How can a binder grip a surface that is mostly oily but also carries positive charge? The target, an SRPBCC family protein from Cyanobacteriota, offers aromatic rings, leucines and prolines interspersed with lysines. A helical minibinder has to cover the nonpolar groups while leaving the charges access to water or a partner.

Target sequence: MILNFSFKLLAEGGKLLCQFSLYKTYRVVTTVPVDIVWRKLINLADMSWHPLFSQTDLPKGLIPKPGLIFQVVTRLTPIPIRVFVENVKPRELLSIRLLAIPGIEQRITYQIESTLCGSYISYSITLRGWLSPFIWWLIKPYSIKVADELVNAAAKFIY

Starting binder: MEELFAEKKALFKQQAKENGISEKDYQILLSRMERMFDKYKEKKEEWKAQGEDDEEDEEFDDVFFLDALYYLFVRLVYKIANQ

In silico complex, binder last:
Amino acid sequence: MILNFSFKLLAEGGKLLCQFSLYKTYRVVTTVPVDIVWRKLINLADMSWHPLFSQTDLPKGLIPKPGLIFQVVTRLTPIPIRVFVENVKPRELLSIRLLAIPGIEQRITYQIESTLCGSYISYSITLRGWLSPFIWWLIKPYSIKVADELVNAAAKFIY
Amino acid sequence: MEELFAEKKALFKQQAKENGISEKDYQILLSRMERMFDKYKEKKEEWKAQGEDDEEDEEFDDVFFLDALYYLFVRLVYKIANQ
């Protein structure tokens, strides 16, 4: 796991200027083939496997492309969050940006690499903005599970 | 983490004094700050009881949260002082 964060607090003349940032990556190795993991990952209409997301407004079978905008609902609140697909490289990369709160940047990146015996999955989270520590506090317990739950869900499709 | 929070409370008290907010407003803000810290602790204990969801970077998480908590409440002091 790679852990990076930074913040700067300027307290001069009665003004505070603060920007927090976080970058975390969680990795898993699996025997599930890349194509199976990828197929599960890009099925954005079905988020039942995801620890944090519960629903999306996408129709079944939609293949995500860069620029796709959709809504997700998390298990933490019924309020929909607008997200957009930032980048797609089939069987290699899916990058999504969440637009939940103005002034907070949240990016999620899934990377898949082929191995001799299966796949190597990296799940990365980037947070920036002064509310990032509160967001991280809320989502950390779910975020540490995402890569494992993706693999578990994909493994059911080997059949 | 209690020690880190005590340091942030001392800094917060200094900011409240320097900005001249009322004792009443200071106590209200302090009470809210303490409640947020208590909720943070409660959530961490809940995760520890589950046995496997914590990272080995607990100190980093604590500093990250407490710095933001301090920043939030100092912003509230500035807002009150500039009313």
């Amino acid at each position: 796991m790679i852990l990076n964060f930074s913040f700067k607090l300027l307290a001069e003349g009665g003004k505070l200027l603060c920007q927090f940032s976080l970058y975390k990556t969680y990795r898993v190795v699996t025997t599930v083939p890349v194509d199976i993991v990828w197929r599960k990952l890009i099925n954005l209409a079905d988020m039942s496997w995801h620890p944090l997301f519960s629903q999306t407004d996408l129709p079944k079978g939609l293949i995500p492309k860069p620029g796709l905008i959709f809504q997700v609902v998390t298990r933490l609140t019924p309020i929909p969050i607008r997200v957009f697909v930032e980048n797609v490289k089939p069987r290699e990369l899916l990058s999504i940006r969440l637009l939940a709160i103005p002034g907070i940047e949240q990016r999620i990146t899934y990377q898949i690499e082929s191995t001799l015996c299966g796949s190597y999955i990296s799940y990365s989270i980037t947070l920036r903005g002064w509310l990032s520590p509160f967001i991280w506090w809320l989502i950390k317990p779910y975020s540490i599970k995402v890569a494992d739950e993706l693999v578990n869900a994909a493994a059911k499709f080997i059949y | 983490m209690e020690e880190l929070f005590a340091e942030k409370k001392a800094l917060f008290k200094q900011q409240a004094k320097e900005n001249g907010i009322s004792e009443k407003d200071y106590q209200i803000l302090l009470s809210r700050m303490e409640r947020m810290f208590d909720k943070y602790k409660e959530k961490k204990e809940e995760w520890k009881a589950q046995g496997e969801d914590d990272e080995e970077d607990e100190e980093f998480d604590d500093v990250f949260f407490l710095d933001a908590l301090y920043y939030l409440f100092v912003r509230l002091v500035y807002k009150i002082a500039n009313q």

All structures and outcomes here come from prediction, and none has been confirmed by experiment. The binder residues discussed lie between positions 36 and 78, and all lower or higher numbers belong to the target.

## Round 1

Problem: What does D61->P + A68->E, both in binder helix 3, do to the starting design?

Solution: Computed binding drops sharply, and no reliable pose emerges. D61 had formed salt bridges with target K24 and K140, while A68 sat against F20, P133 and F134. Proline may distort the helix and glutamate may bury a charge, but their effects cannot be separated.

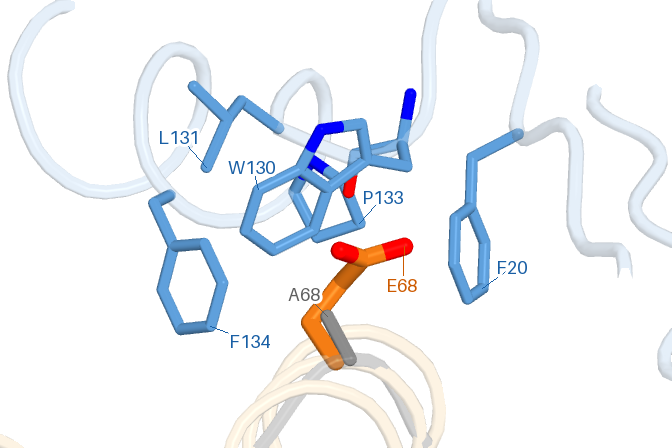
A68->E overlaid on the earlier pose, with the old side chain gray, the new one orange, and target residues including F20, P133 and F134 blue. Dashes in these pictures mark polar contacts in a single prediction; the description keeps to bonds found in a majority of the models.

## Round 2

Problem: How does F65->R in helix 3 fare?

Solution: Computed binding goes far down. F65 had rested on target F134 and W137, whereas the variant cannot be placed with confidence. A charged side chain is probably a poor cover for this hydrophobic patch.

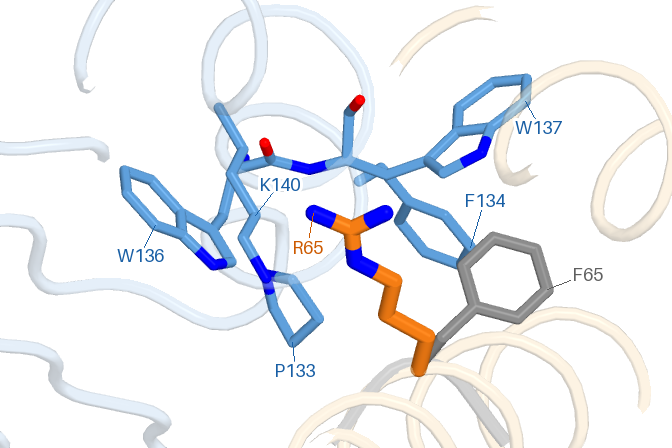
F65->R overlaid on the earlier pose, near target F134 and W137.

## Round 3

Problem: What follows from Y78->L, late in helix 3?

Solution: Computed binding holds steady, so the starting design stays. Tyrosine lay against target G14 and L16, while leucine only grazes L16, suggesting that this loop contact contributes little.

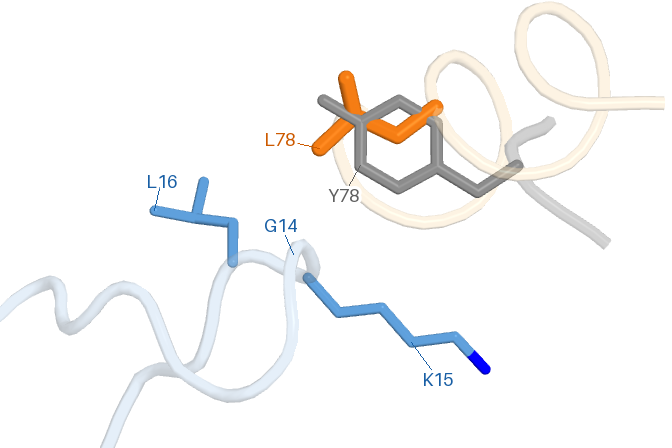
Y78->L beside target G14, K15 and L16.

## Round 4

Problem: What happens with F64->K in helix 3?

Solution: Computed binding falls steeply, leaving no dependable pose. The ring had nestled among target F5, F20, L22, S132, P133 and W136. Lysine likely fills this largely nonpolar pocket poorly and pays a cost for taking its charge out of water.

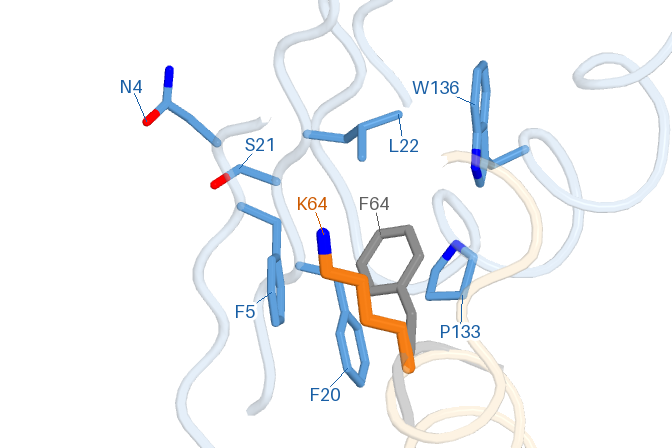
F64->K overlaid on the earlier pose, among target F5, F20, L22 and W136.

## Round 5

Problem: Does F60->E in helix 3 make a difference?

Solution: Computed binding barely moves, and the mutation is set aside. Glutamate keeps the contact with target L3 but loses F5, while binder E52 now meets target K145. Tolerance of a charge suggests that position 60 is partly exposed.

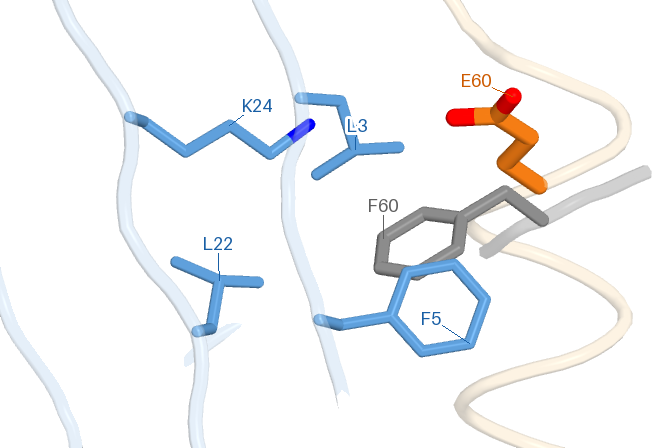
F60->E with target L3, F5, L22 and K24.

## Round 6

Problem: What comes of K39->E + Y78->L, in helices 2 and 3?

Solution: The pair leaves computed binding about level and is not kept. Position 39 only brushes target W137 with either charge, and L78 skims target L16. Binder M36 and L72 lose contact with target F134, at no evident net cost.

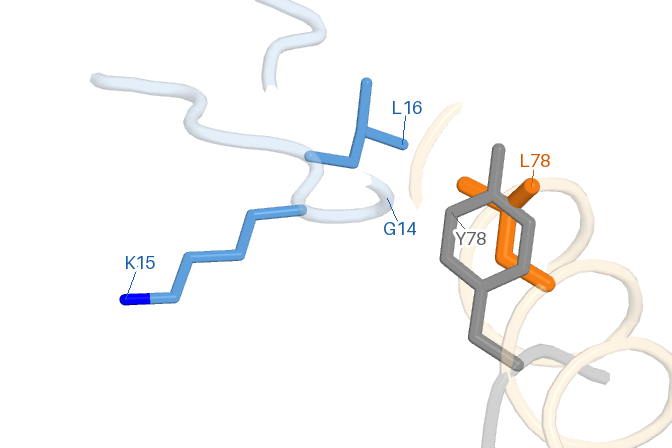
Y78->L, one of the pair, near target G14 and L16.

## Round 7

Problem: How does the binder respond to M36->E + F60->I, in helices 2 and 3?

Solution: Computed binding goes down heavily, and the pose becomes uncertain. M36 had touched target F134, and F60 had covered L3 and F5. Since position 60 tolerated glutamate, a charge near F134 is the likelier cause, though neither mutation is tested alone.

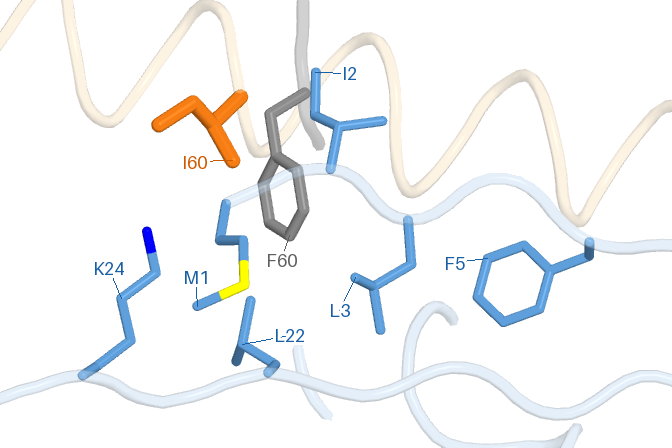
F60->I near target L3, F5 and L22.

## Round 8

Problem: What is the effect of A68->G in helix 3?

Solution: Computed binding goes up sharply, making this the best design so far. Alanine pressed against target F20, P133 and F134, which glycine scarcely reaches. Elsewhere, binder E52 gains target K145 and Y71 loses target L9. Glycine usually destabilizes helices, but removing the methyl group may relieve crowding and let neighboring side chains settle.

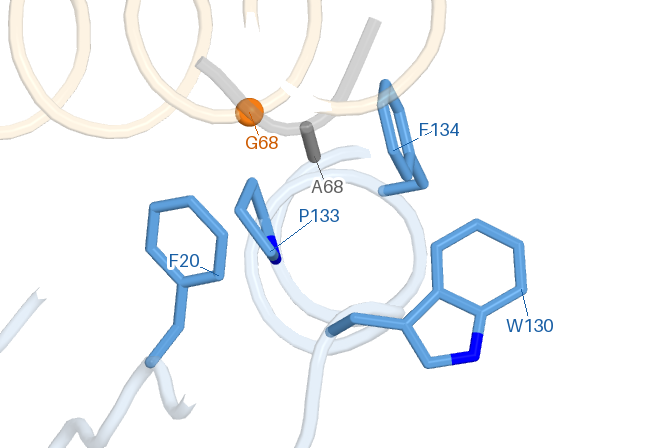
A68->G facing target F20, W130, P133 and F134.

## Round 9

Problem: With G68 in place, what does the loop mutation D53->Y do?

Solution: Computed binding rises, and Y53 is carried forward. Aspartate had no lasting partner, whereas tyrosine lies against target K140, plausibly along the lysine's hydrocarbon stem. Binder D57 also gains a salt bridge to K140, while K44 and L69 reach target W137 and F134, respectively, so the benefit may be spread across the interface.

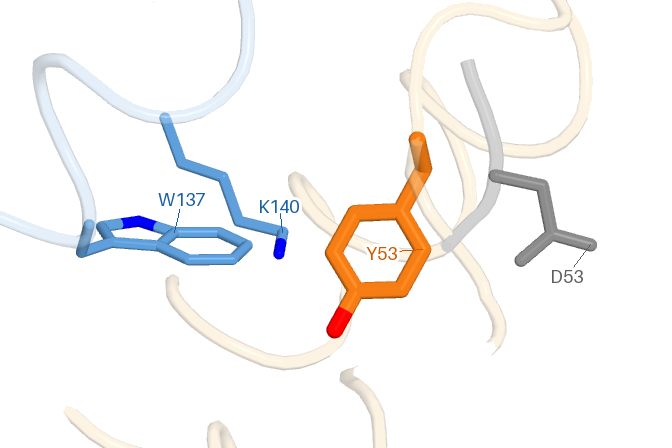
D53->Y beside target W137 and K140.

## Round 10

Problem: How does R75->F in helix 3 compare with the best design so far?

Solution: A large fall in computed binding results. Arginine spanned target L16 and W130, but phenylalanine retains only L16, and binder L69 loses target F134. Arginine's reach, and perhaps the attraction of its positive charge to the tryptophan ring, seems to matter more than added hydrophobicity.

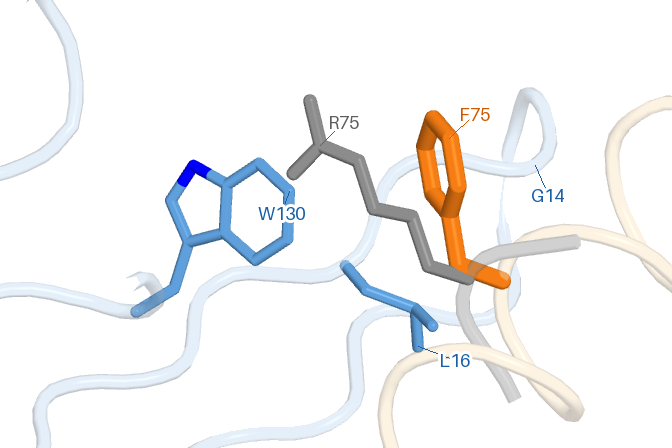
R75->F with target G14, L16 and W130.

## Round 11

Problem: Where does D61->W in helix 3 lead?

Solution: Computed binding plunges, with no trustworthy pose. Aspartate had made a hydrogen bond to target W136 and a salt bridge to K140. Tryptophan lacks the carboxylate behind both and may also be too bulky here.

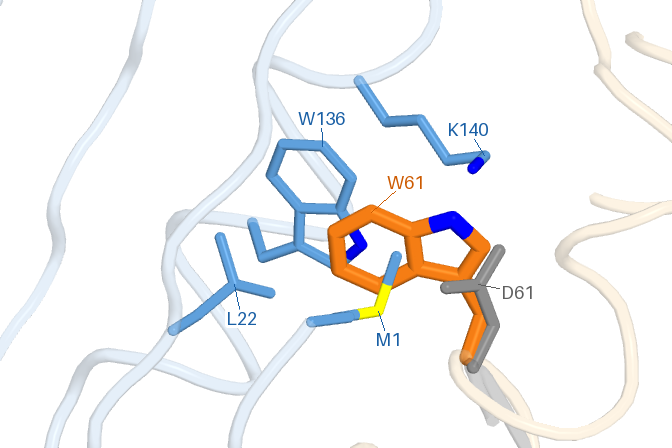
D61->W overlaid on the earlier pose, near target W136 and K140.

## Round 12

Problem: What about M36->F + E52->L, in helix 2 and the following loop?

Solution: Computed binding goes up, and both mutations join the best design so far. L52 gives up glutamate's salt bridge with target K145 but still lies against that lysine and adds P141. F36 loses methionine's steady contact with target F134, and binder K39 takes over from K44 against target W137. Leucine's nonpolar packing is a plausible reason, but the gain belongs to the pair.

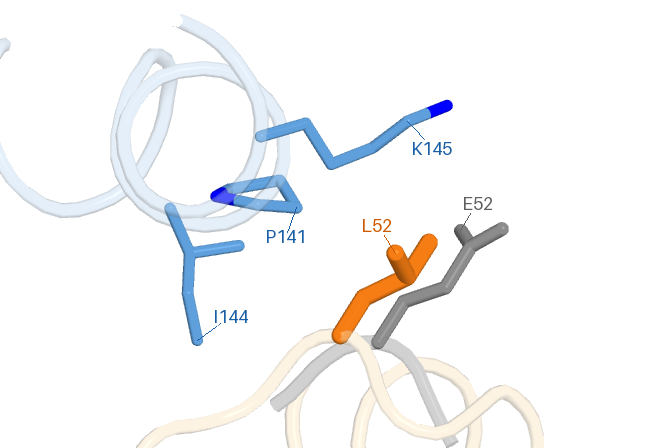
E52->L beside target P141, I144 and K145.

## Round 13

Problem: What does F64->Y change in helix 3?

Solution: Computed binding is essentially unchanged, so F64 stays. Tyrosine occupies the same pocket, adding a hydrogen bond to target S132 and losing F5. Unlike lysine, it preserves the ring, which appears to be what this pocket favors.

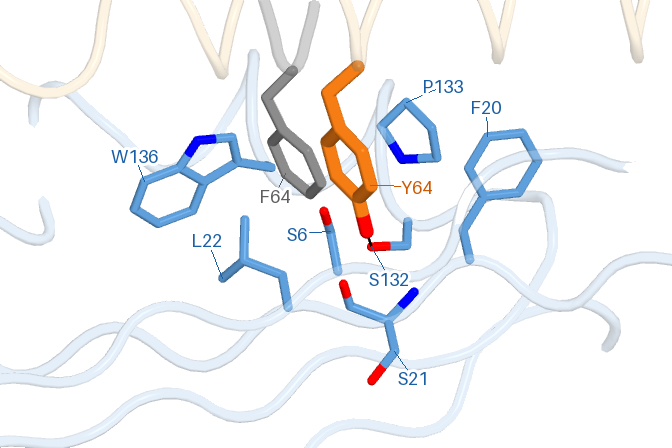
F64->Y among target F20, L22, S132, P133 and W136.

## Round 14

Problem: How does V74->M in helix 3 turn out?

Solution: There is no clear shift in computed binding, and valine remains. It rests on target L9 and L16, which methionine only brushes, so close packing here seems dispensable.

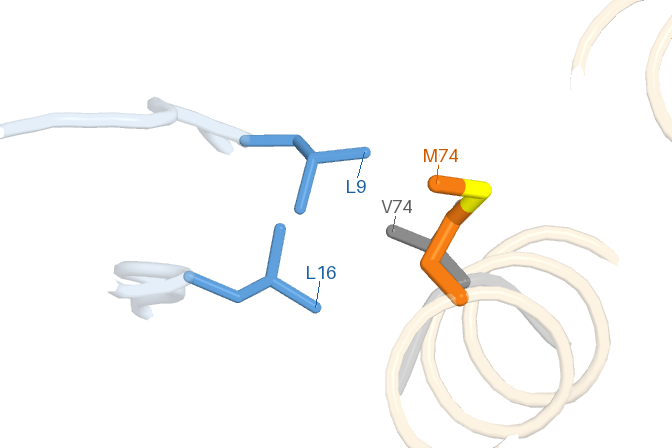
V74->M near target L9 and L16.

## Round 15

Problem: What results from F65->I in helix 3?

Solution: Computed binding stays level, and F65 is retained. Isoleucine keeps target F134 and trades W137 for P133, while binder F36 now reaches F134 and W137, perhaps compensating. Binder K39 and F60 lose target W137 and F5, respectively. Set beside the arginine result, this suggests that nonpolar character matters more than a ring.

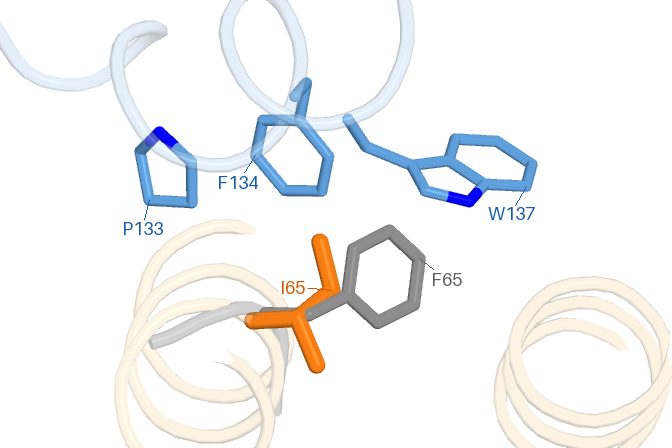
F65->I against target P133, F134 and W137.

## Round 16

Problem: Does E56->A in helix 3 alter the prediction?

Solution: Computed binding is much the same, and E56 stays. Glutamate hardly reached target M1 and alanine has no regular partner, so there was probably little to lose. Binder F60 also slips off target F5.

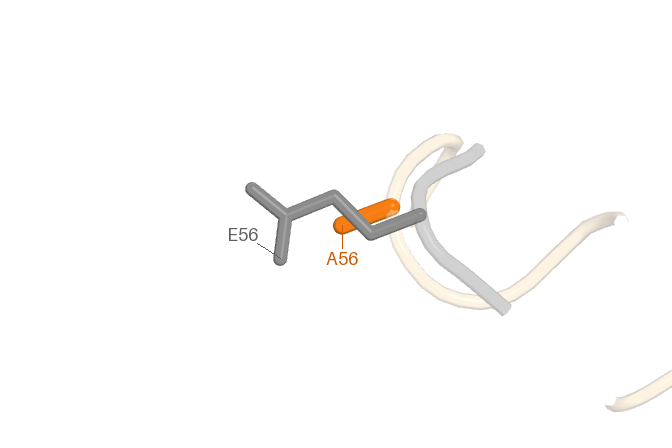
E56->A, with no target residue close enough to draw.

## Round 17

Problem: What does Y78->Q do in helix 3?

Solution: Computed binding neither rises nor falls appreciably, so tyrosine is kept. Glutamine loses the packing and backbone hydrogen bond at target G14. Binder Y71 also loses target F7 and L9, and V74 loses L9. As with leucine, the contacts around this end look expendable.

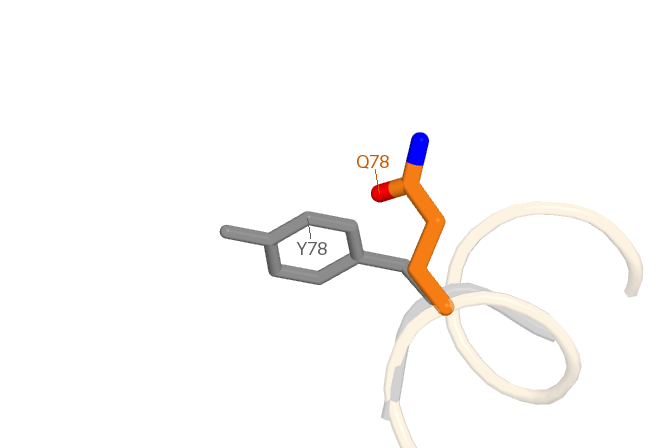
Y78->Q with the old binder overlaid on the new pose and no target residue close enough to draw.

## Round 18

Problem: How does Y70->F in helix 3 fare?

Solution: Computed binding shows little change, and the mutation is left out. Without its hydroxyl, the ring no longer stays on target F7. Binder D57, V74 and Y78 also lose interactions with target K140, L9 and G14, respectively. The contacts do not explain why these losses cost so little.

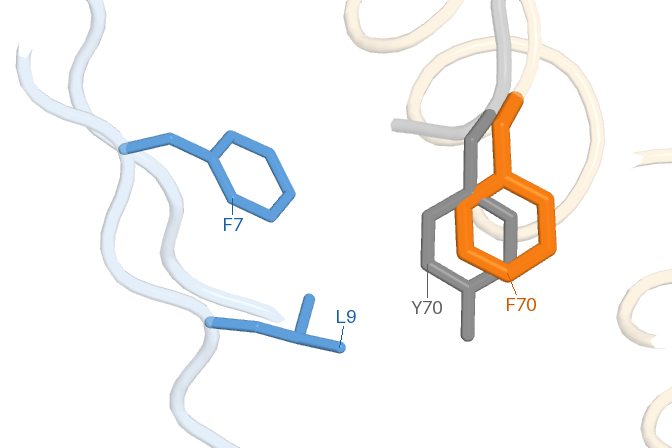
Y70->F near target F7 and L9.

## What the target favors

The best design overall carries M36->F + E52->L + D53->Y + A68->G. Its computed binding is far above that of the start, and its interface is predicted with confidence.

Final binder: MEELFAEKKALFKQQAKENGISEKDYQILLSRMERFFDKYKEKKEEWKAQGLYDEEDEEFDDVFFLDGLYYLFVRLVYKIANQ

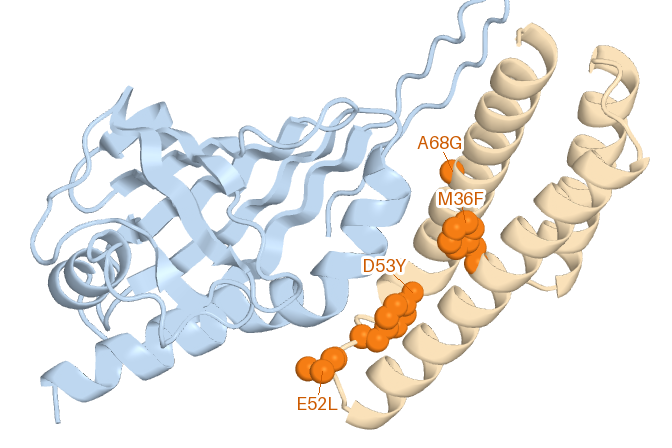
The final complex, with the target pale blue, the binder pale orange and side chains that differ from the start as orange spheres.

The predictions favor an interface carried by binder helix 3. It presents an aromatic ring at 64 to the pocket around target F20 and W136, a nonpolar side chain at 65 to F134, and glycine at 68, where room seems scarce. Two charged residues flank this core: aspartate at 61 for target W136 and K140, and arginine at 75 for L16 and W130.

In the binder's loop, the predictions favor tyrosine at 53 against target K140, and leucine at 52 against P141 and K145, the latter tested only with phenylalanine at 36. Positions 39, 56, 70, 74 and 78 tolerate the mutations tried, and 60 accepts glutamate.

The changes to avoid, by these predictions, are positive charge at 64 or 65, tryptophan at 61 and phenylalanine at 75. Proline at 61 and glutamate at 36 or 68 are also suspect, although that evidence comes only from paired mutations.